# Designing a minibinder for an EF-hand domain pair from Hexamita inflata

The surface this binder covers is made largely of loops, with leucine, methionine, phenylalanine and proline side chains lying among charged ones. It belongs to an EF-hand domain pair from Hexamita inflata, and the binder is a helical protein of 63 residues.

Target sequence: MYPKEYEQYIDTQPTCEPSMLQLPESMLRKWYSQLNSNQPVTAQMFSLLRLDFPFVSPALFNKCLSLMTSPMDFTLFSHYATILDQSLNCSEQFVLFSILDTTNSNSISIDQFTLFLSALKVETENENCRNVIDFFARNGELEFEDFENVVNQIENYQT

Starting binder: SNLTDKEADKLLDVIEQAIKDGDVDQVEAILDRFGEKLKKSSKAKRYKKVKAKAEVFIQAANQ

This is the structural model for those sequences.
């Protein structure tokens, strides 16, 4: 009893919807200045904001922190804080993809995906995992749908 | 602005998991920020039950 148009409609629904929790720039500036006395913000400093995003599970928050490997200027800090603020309406995979997508280009490189696997301590020695990554990457890039497909395939190998 | 059904259920799931994890600070932070919106949401009945459980948990943790 499910017409084809209904199934296609479901498949095209956005994976993330605008959050009512939008962050004004003044709040971002306040947080950044509180964390950054004279140095860019580190992941350790960012972790002090955990309770400012209380709807993010500790597991997801810690995964995001592990992907924050570079010191943050205000632009990168704002990107991360905005992703977490909007996460109530997003899948966990979309949040992680968006954290990796530091240029906000809607794509990540194979190198960024490898960082994701390494930071989350996922074993990548399996030839099948590498073949899956190479199969879905387009010109060395993964859009969110590609990322989602690879993650799901790798999870199947690990179980 | 009002919470969607999906947002309300996710917040309530997070509260319940935070109780299981023993994270008093997370439970309190969600209740403080979203309690009024959850009360006005379509999930108000579920919220009433989850809030009662959360209050017992917070009270026990503060003793």
């Amino acid at each position: 009893m499910y017409p084809k148009e209904y199934e296609q409609y479901i498949d095209t629904q956005p994976t993330c919807e605008p959050s009512m929790l939008q962050l004004p720039e003044s709040m971002l500036r306040k947080w950044y200045s509180q964390l950054n006395s004279n140095q860019p913000v580190t992941a350790q400093m960012f972790s002090l904001l955990r309770l400012d995003f209380p709807f993010v599970s500790p597991a997801l928050f810690n995964k995001c922190l592990s992907l924050m490997t570079s010191p943050m200027d205000f632009t990168l800090f704002s990107h991360y804080a905005t992703i977490l603020d909007q996460s109530l309406n997003c899948s966990e995979q979309f949040v992680l993809f968006s954290i990796l997508d530091t240029t906000n280009s809607n794509s990540i490189s194979i190198d960024q995906f490898t960082l994701f696997l390494s930071a989350l301590k996922v074993e990548t020695e399996n030839e099948n995992c590498r073949n899956v990554i190479d199969f879905f990457a387009r010109n060395g890039e993964l859009e969110f749908e590609d990322f989602e497909n690879v993650v799901n395939q790798i999870e199947n190998y690990q179980t | 602005s009002n919470l969607t059904d999906k947002e309300a259920d996710k917040l309530l799931d997070v509260i319940e998991q935070a109780i299981k994890d023993g994270d008093v600070d997370q439970v309190e932070a969600i209740l403080d920020r979203f309690g009024e919106k959850l009360k006005k949401s379509s999930k108000a009945k579920r919220y009433k039950k989850v809030k009662a459980k959360a209050e017992v948990f917070i009270q026990a943790a503060n003793q």

All structures and effects here are computer predictions, and none has been confirmed by experiment. Each design is made from the running best and compared with it, and substitutions are always in the binder.

## V14I + K48A

Q: The binder's Val14, in helix 1, rests against target Phe55, while Lys48 in helix 3 has no lasting contact. What does V14I + K48A do?

A: Computed binding is essentially unchanged, so the starting design stays. Ile14 adds target Ser57 and Ala48 touches nothing. Binder Gln26 reaches target Pro58, but binder Arg33 loses its salt bridge to Asp85, perhaps offsetting the gains.

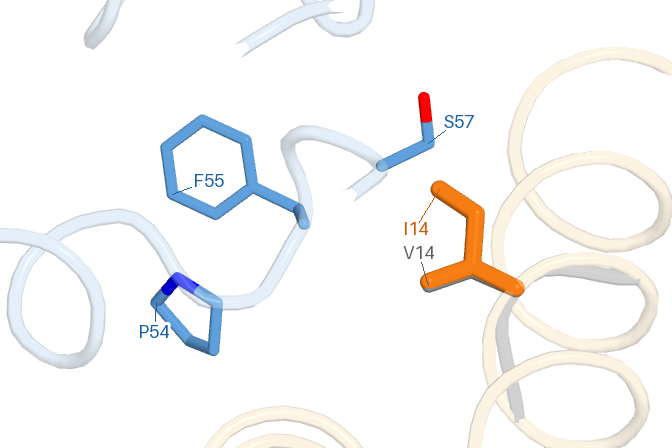
V14I near target Pro54, Phe55 and Ser57, with the old side chain gray, the new one orange and the target's residues blue. Only one of the repeated predictions is pictured each time, with dashes for its possible hydrogen bonds; the text follows the consensus of the predictions, so the two can differ.

## K10R

Q: Lys10 in helix 1 lies against target Leu88 and hydrogen bonds to the Ser87 and Leu88 backbone. How does K10R compare?

A: It is predicted to be tolerated, with no real gain, and is not kept. Arg10 retains the Leu88 contacts and trades Ser87 for Cys90, while binder Lys6 pairs with target Glu17. Either long, positive side chain seems to serve.

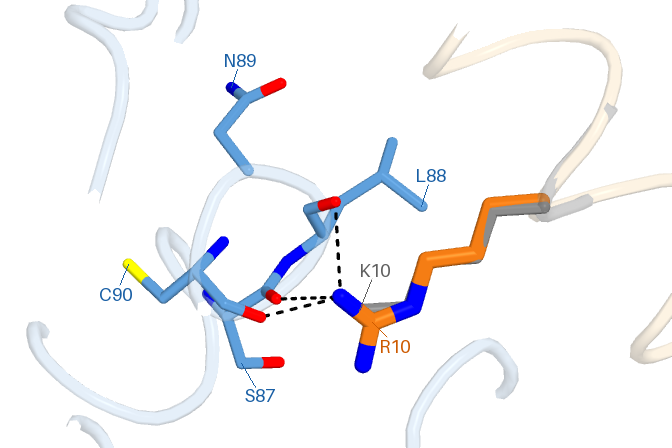
K10R beside target Ser87, Leu88, Asn89 and Cys90.

## A29G

Q: Ala29 in helix 2 sits against target Pro54. What follows from A29G?

A: The design falls far behind in the prediction, with no reliable placement on the target. Glycine removes the methyl group that meets the proline and tends to loosen helices, and either effect could be responsible.

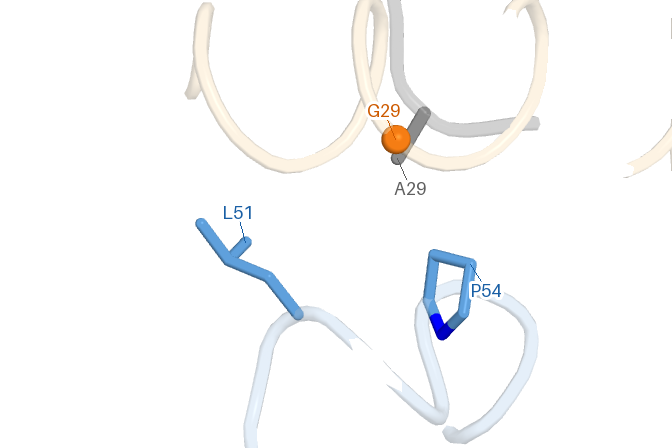
A29G near target Leu51 and Pro54.

## K10T + F34D

Q: Lys10 holds target Leu88, and Phe34 in helix 2 contacts target Leu21 and Phe55. How does K10T + F34D fare?

A: It underperforms badly in silico, and its position is uncertain. Threonine has less reach than lysine, and aspartate brings charge to a greasy patch. Their effects cannot be separated.

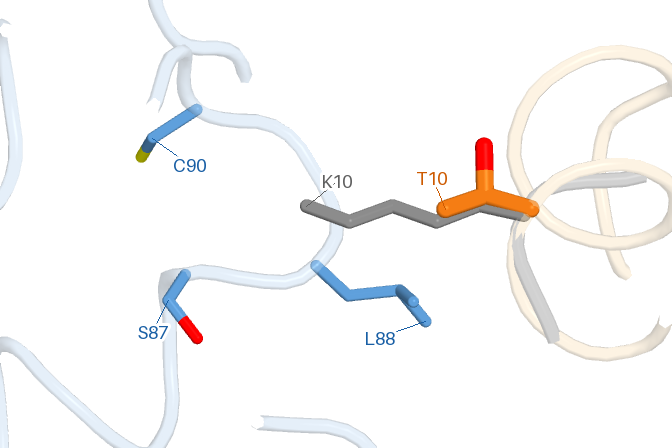
K10T, overlaid on the earlier pose, near target Ser87, Leu88 and Cys90.

## Q26I + I30W

Q: In helix 2, Gln26 hydrogen bonds to the backbone of target Pro54, and Ile30 leans on the same proline. What about Q26I + I30W?

A: Computed binding goes down sharply, leaving no dependable binding mode. Isoleucine's side chain cannot donate that hydrogen bond and tryptophan may crowd the proline, so either could be at fault.

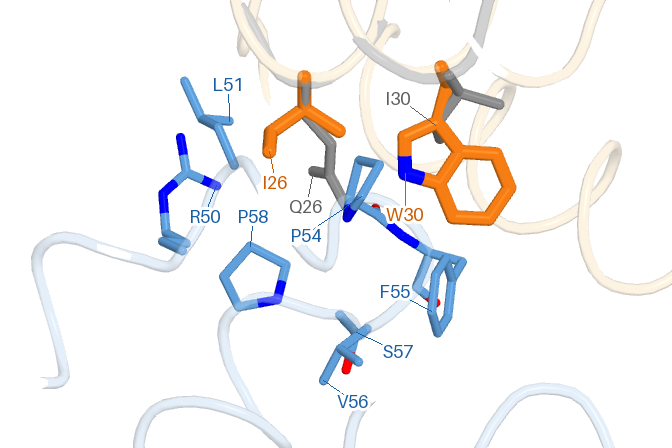
Q26I + I30W, overlaid on the earlier pose, near target Arg50, Leu51 and Pro54 through Pro58.

## I30L + D32E

Q: Ile30 touches target Pro54, while nearby binder Asp32 has no persistent partner. What is the effect of I30L + D32E?

A: The pair comes out ahead in the prediction and becomes the running best. Leu30 meets both Pro54 and Phe55, and Glu32 stays clear of the target. Leucine's shape may fit better, though glutamate's greater helix preference could also contribute.

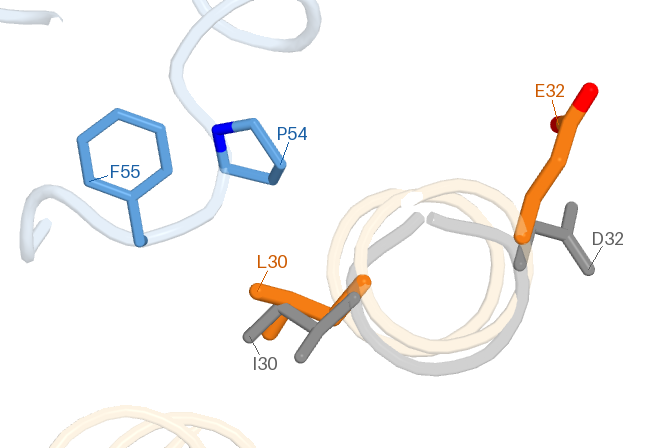
I30L + D32E with target Pro54 and Phe55.

## L12A + V14I

Q: In helix 1, Leu12 makes no regular target contact and Val14 meets target Phe55. How does L12A + V14I do?

A: It outperforms the running best in silico, and both substitutions carry forward. Ile14 still meets Phe55 and Ala12 touches nothing. Binder Ser1 gains a hydrogen bond to the target's Met20 backbone and Lys6 a salt bridge to Glu17, while Lys10 releases Ser87. Helix 1 may settle differently, but neither substitution can be credited alone.

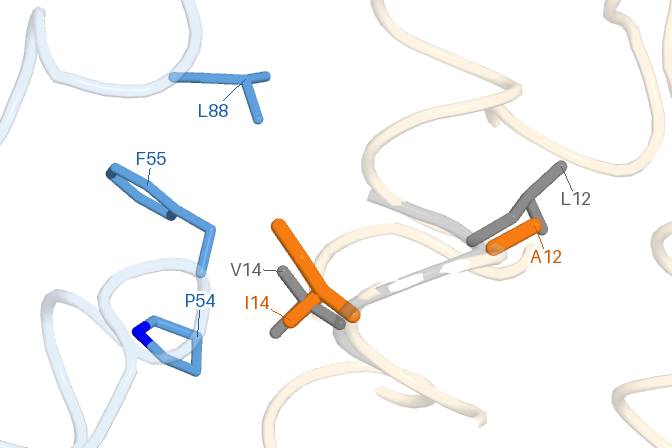
L12A + V14I with target Pro54, Phe55 and Leu88.

## K10W

Q: Lys10 now engages only target Leu88, through packing and a backbone hydrogen bond. What happens with K10W?

A: It is predicted to be very damaging, and the binder has no clear docking position. Since arginine was tolerated, this site probably prefers a flexible, positive donor to a rigid ring.

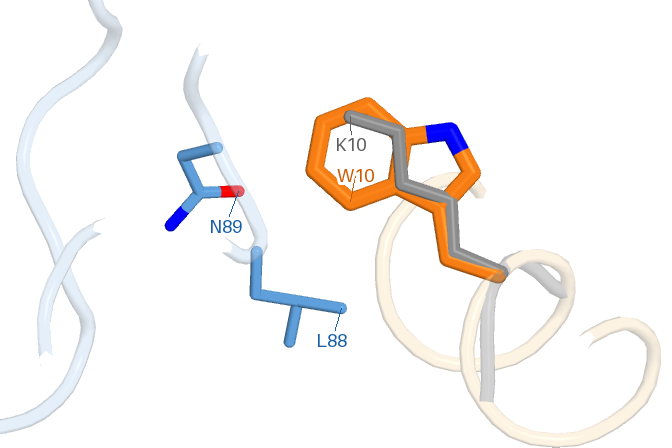
K10W, overlaid on the earlier pose, near target Leu88 and Asn89.

## Q26R

Q: Gln26 hydrogen bonds to the target's Pro54 backbone. What does Q26R change?

A: It is predicted to stabilize the complex and becomes the running best. Arg26 keeps the hydrogen bond and also lies against target Pro54 and Pro58. Its longer chain likely lets it donate and pack at once.

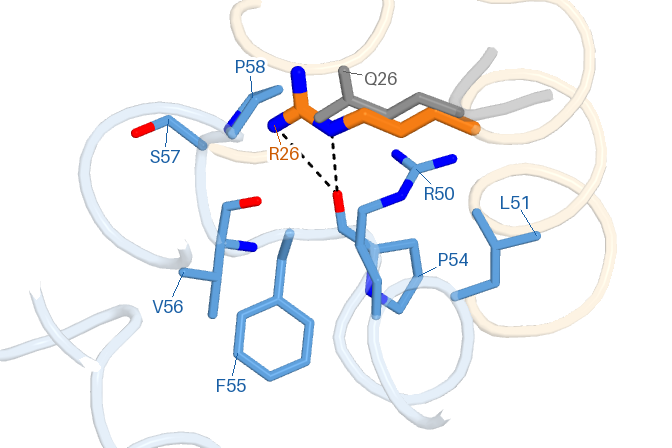
Q26R with target Arg50, Leu51 and Pro54 through Pro58.

## D23N + A29G

Q: Asp23, in a binder loop, forms a salt bridge with target Arg50, and Ala29 touches target Pro54. Where does D23N + A29G land?

A: Far behind in the prediction, without a trustworthy pose. Asparagine gives up the charge pairing, but A29G alone did comparable harm earlier, so the cost of D23N is unknown.

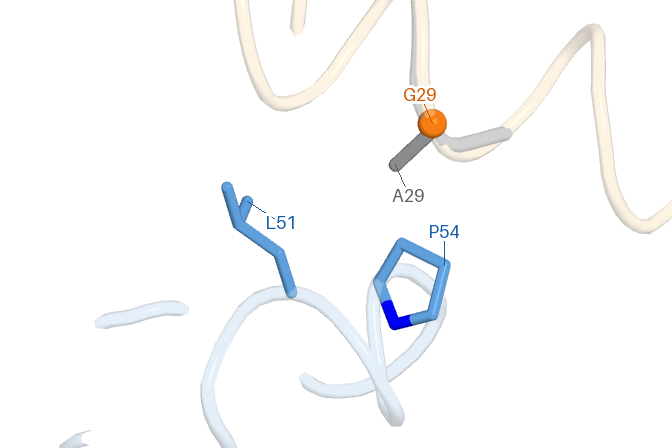
A29G, overlaid on the earlier pose, near target Leu51 and Pro54.

## L11V + R26H

Q: Leu11 in helix 1 contacts target Leu88, and Arg26 spans target Pro54 and Pro58. What comes of L11V + R26H?

A: The pair is predicted to destabilize the complex greatly, and the binder cannot be placed with confidence. Both replacements are shorter, so either may fail to reach its partners.

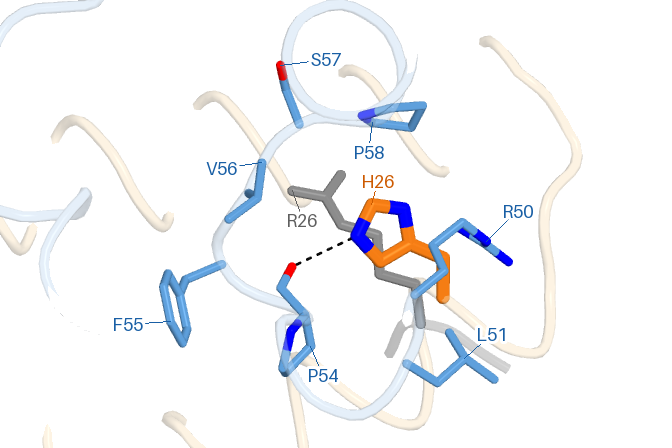
R26H with target Arg50, Leu51 and Pro54 through Pro58.

## L11M + I14D

Q: Leu11 and Ile14 cover target Leu88 and Phe55, respectively. How does L11M + I14D perform?

A: Computed binding drops steeply, and no convincing arrangement emerges. Aspartate against an aromatic ring is the likelier cause, although methionine is not tested alone.

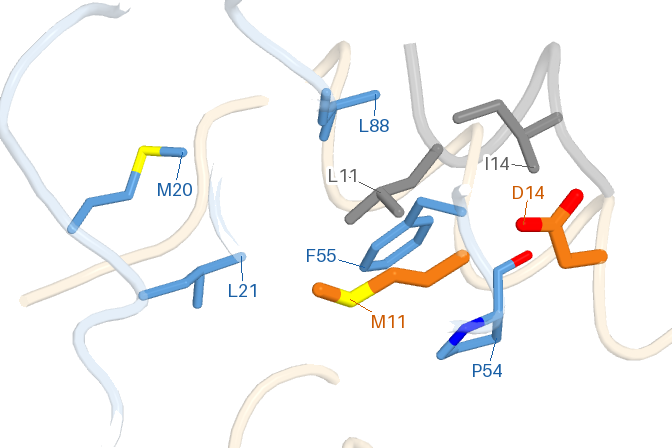
L11M + I14D with target Met20, Leu21, Pro54, Phe55 and Leu88.

## K6E + L30M

Q: Lys6 in helix 1 now only grazes target Gln13 and Glu17, while Leu30 meets target Pro54 and Phe55. What does K6E + L30M bring?

A: It underperforms by a wide margin in silico. Met30 keeps both partners and Glu6 has no lasting one, so the contacts do not explain so large a loss. Repulsion from Glu17 or methionine's flexibility may contribute.

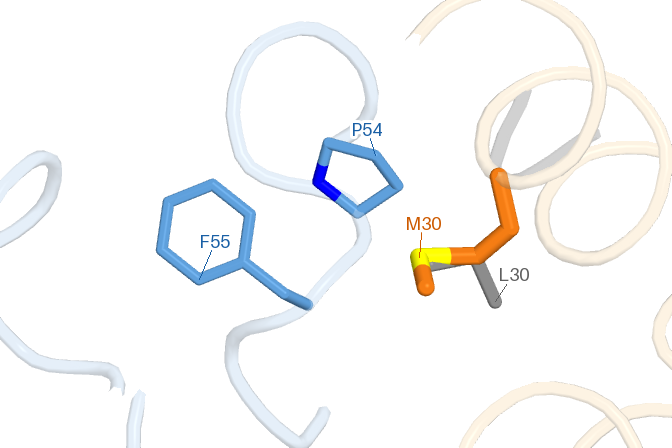
L30M with target Pro54 and Phe55.

## R33A

Q: Arg33 in helix 2 hydrogen bonds to the target's Asp52 backbone and forms a salt bridge with Asp85. What is the result of R33A?

A: Computed binding goes down, though less dramatically than in the preceding design. Ala33 merely brushes target Pro54, and binder Arg26 stops packing there. Losing both polar links probably loosens helix 2.

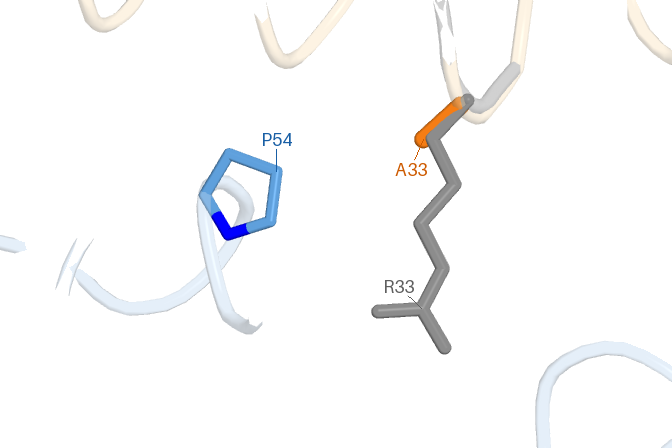
R33A near target Pro54, with the old binder overlaid on the new pose.

## A29G with Arg26 and Leu30

Q: Ala29 still rests on target Pro54, now alongside binder Arg26 and Leu30. How does A29G behave in this setting?

A: It is again predicted to be highly damaging. Gly29 hardly reaches Pro54, and Arg26 loses its packing on that proline. The alanine appears to support its neighbour's contact as well as its own.

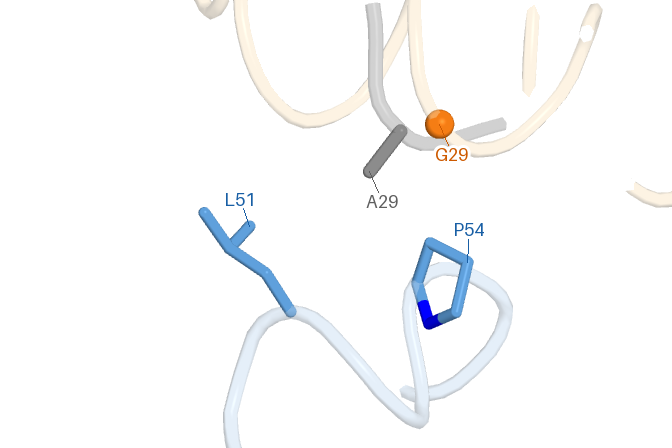
A29G beside target Leu51 and Pro54.

## R26Y

Q: Arg26 bonds to the target's Pro54 backbone and packs against Pro54 and Pro58. How does R26Y compare?

A: The design comes out far behind in the prediction, its placement unresolved. Aromatic rings often pair well with proline, but this site seems to want a flexible donor such as glutamine or arginine.

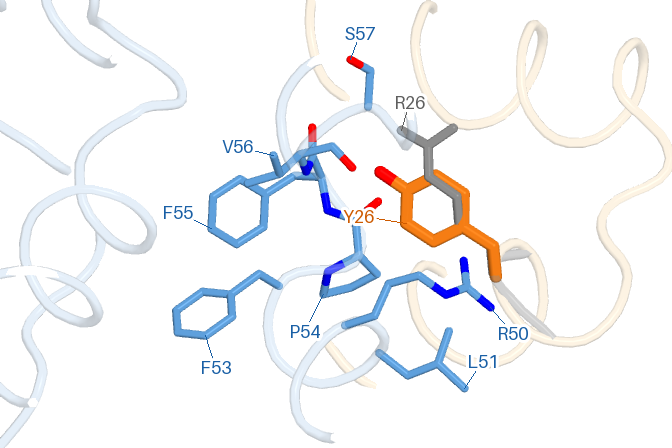
R26Y, overlaid on the earlier pose, near target Arg50, Leu51 and Phe53 through Ser57.

## E7M + I14W

Q: Glu7 in helix 1 touches target Met20, Leu88 and Asn89, hydrogen bonding to Asn89 and the Met20 backbone. Ile14 meets target Phe55. What does E7M + I14W do?

A: It underperforms severely in silico and yields no credible pose. Methionine forfeits glutamate's polar bonds and tryptophan may be too bulky, but their shares are unknown.

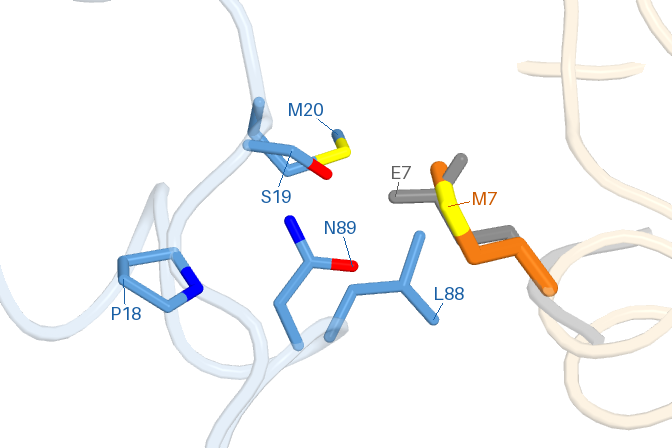
E7M with target Pro18, Ser19, Met20, Leu88 and Asn89.

## The final design and what this target wants

The best design overall carries L12A + V14I + Q26R + I30L + D32E. It comes out far ahead of the start in the prediction, with a confidently modelled interface.

Final binder: SNLTDKEADKLADIIEQAIKDGDVDRVEALLERFGEKLKKSSKAKRYKKVKAKAEVFIQAANQ

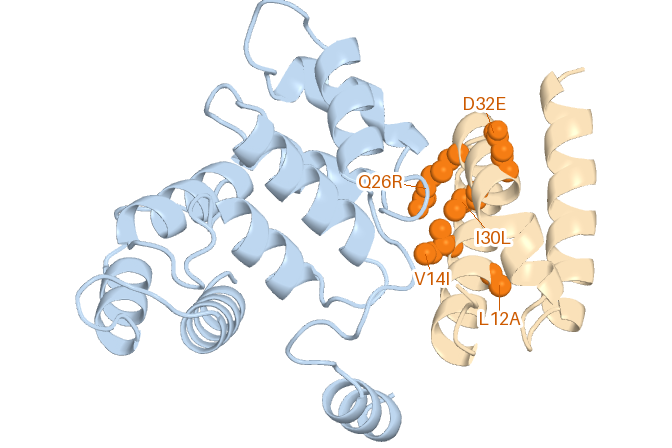
The final complex, with the target pale blue, the binder pale orange and side chains that differ from the start as orange spheres.

The predictions favor close, nonpolar packing around target Pro54 and Phe55, supplied by binder Ala29, Leu30, Ile14 and Phe34, with Leu11 covering target Leu88. Around that core they favor long, flexible hydrogen bond donors: arginine at binder position 26 for the Pro54 backbone, arginine at 33 for Asp52 and Asp85, and lysine or arginine at 10 for Leu88. Binder Glu7 and Asp23 add polar links to target Asn89 and Arg50, though neither is tested alone.

The clearest things to avoid, according to the predictions, are glycine at 29, tryptophan at 10, tyrosine at 26 and alanine at 33. Aspartate at 14 or 34 and tryptophan at 14 or 30 also look unfavorable, but that evidence comes only from paired substitutions.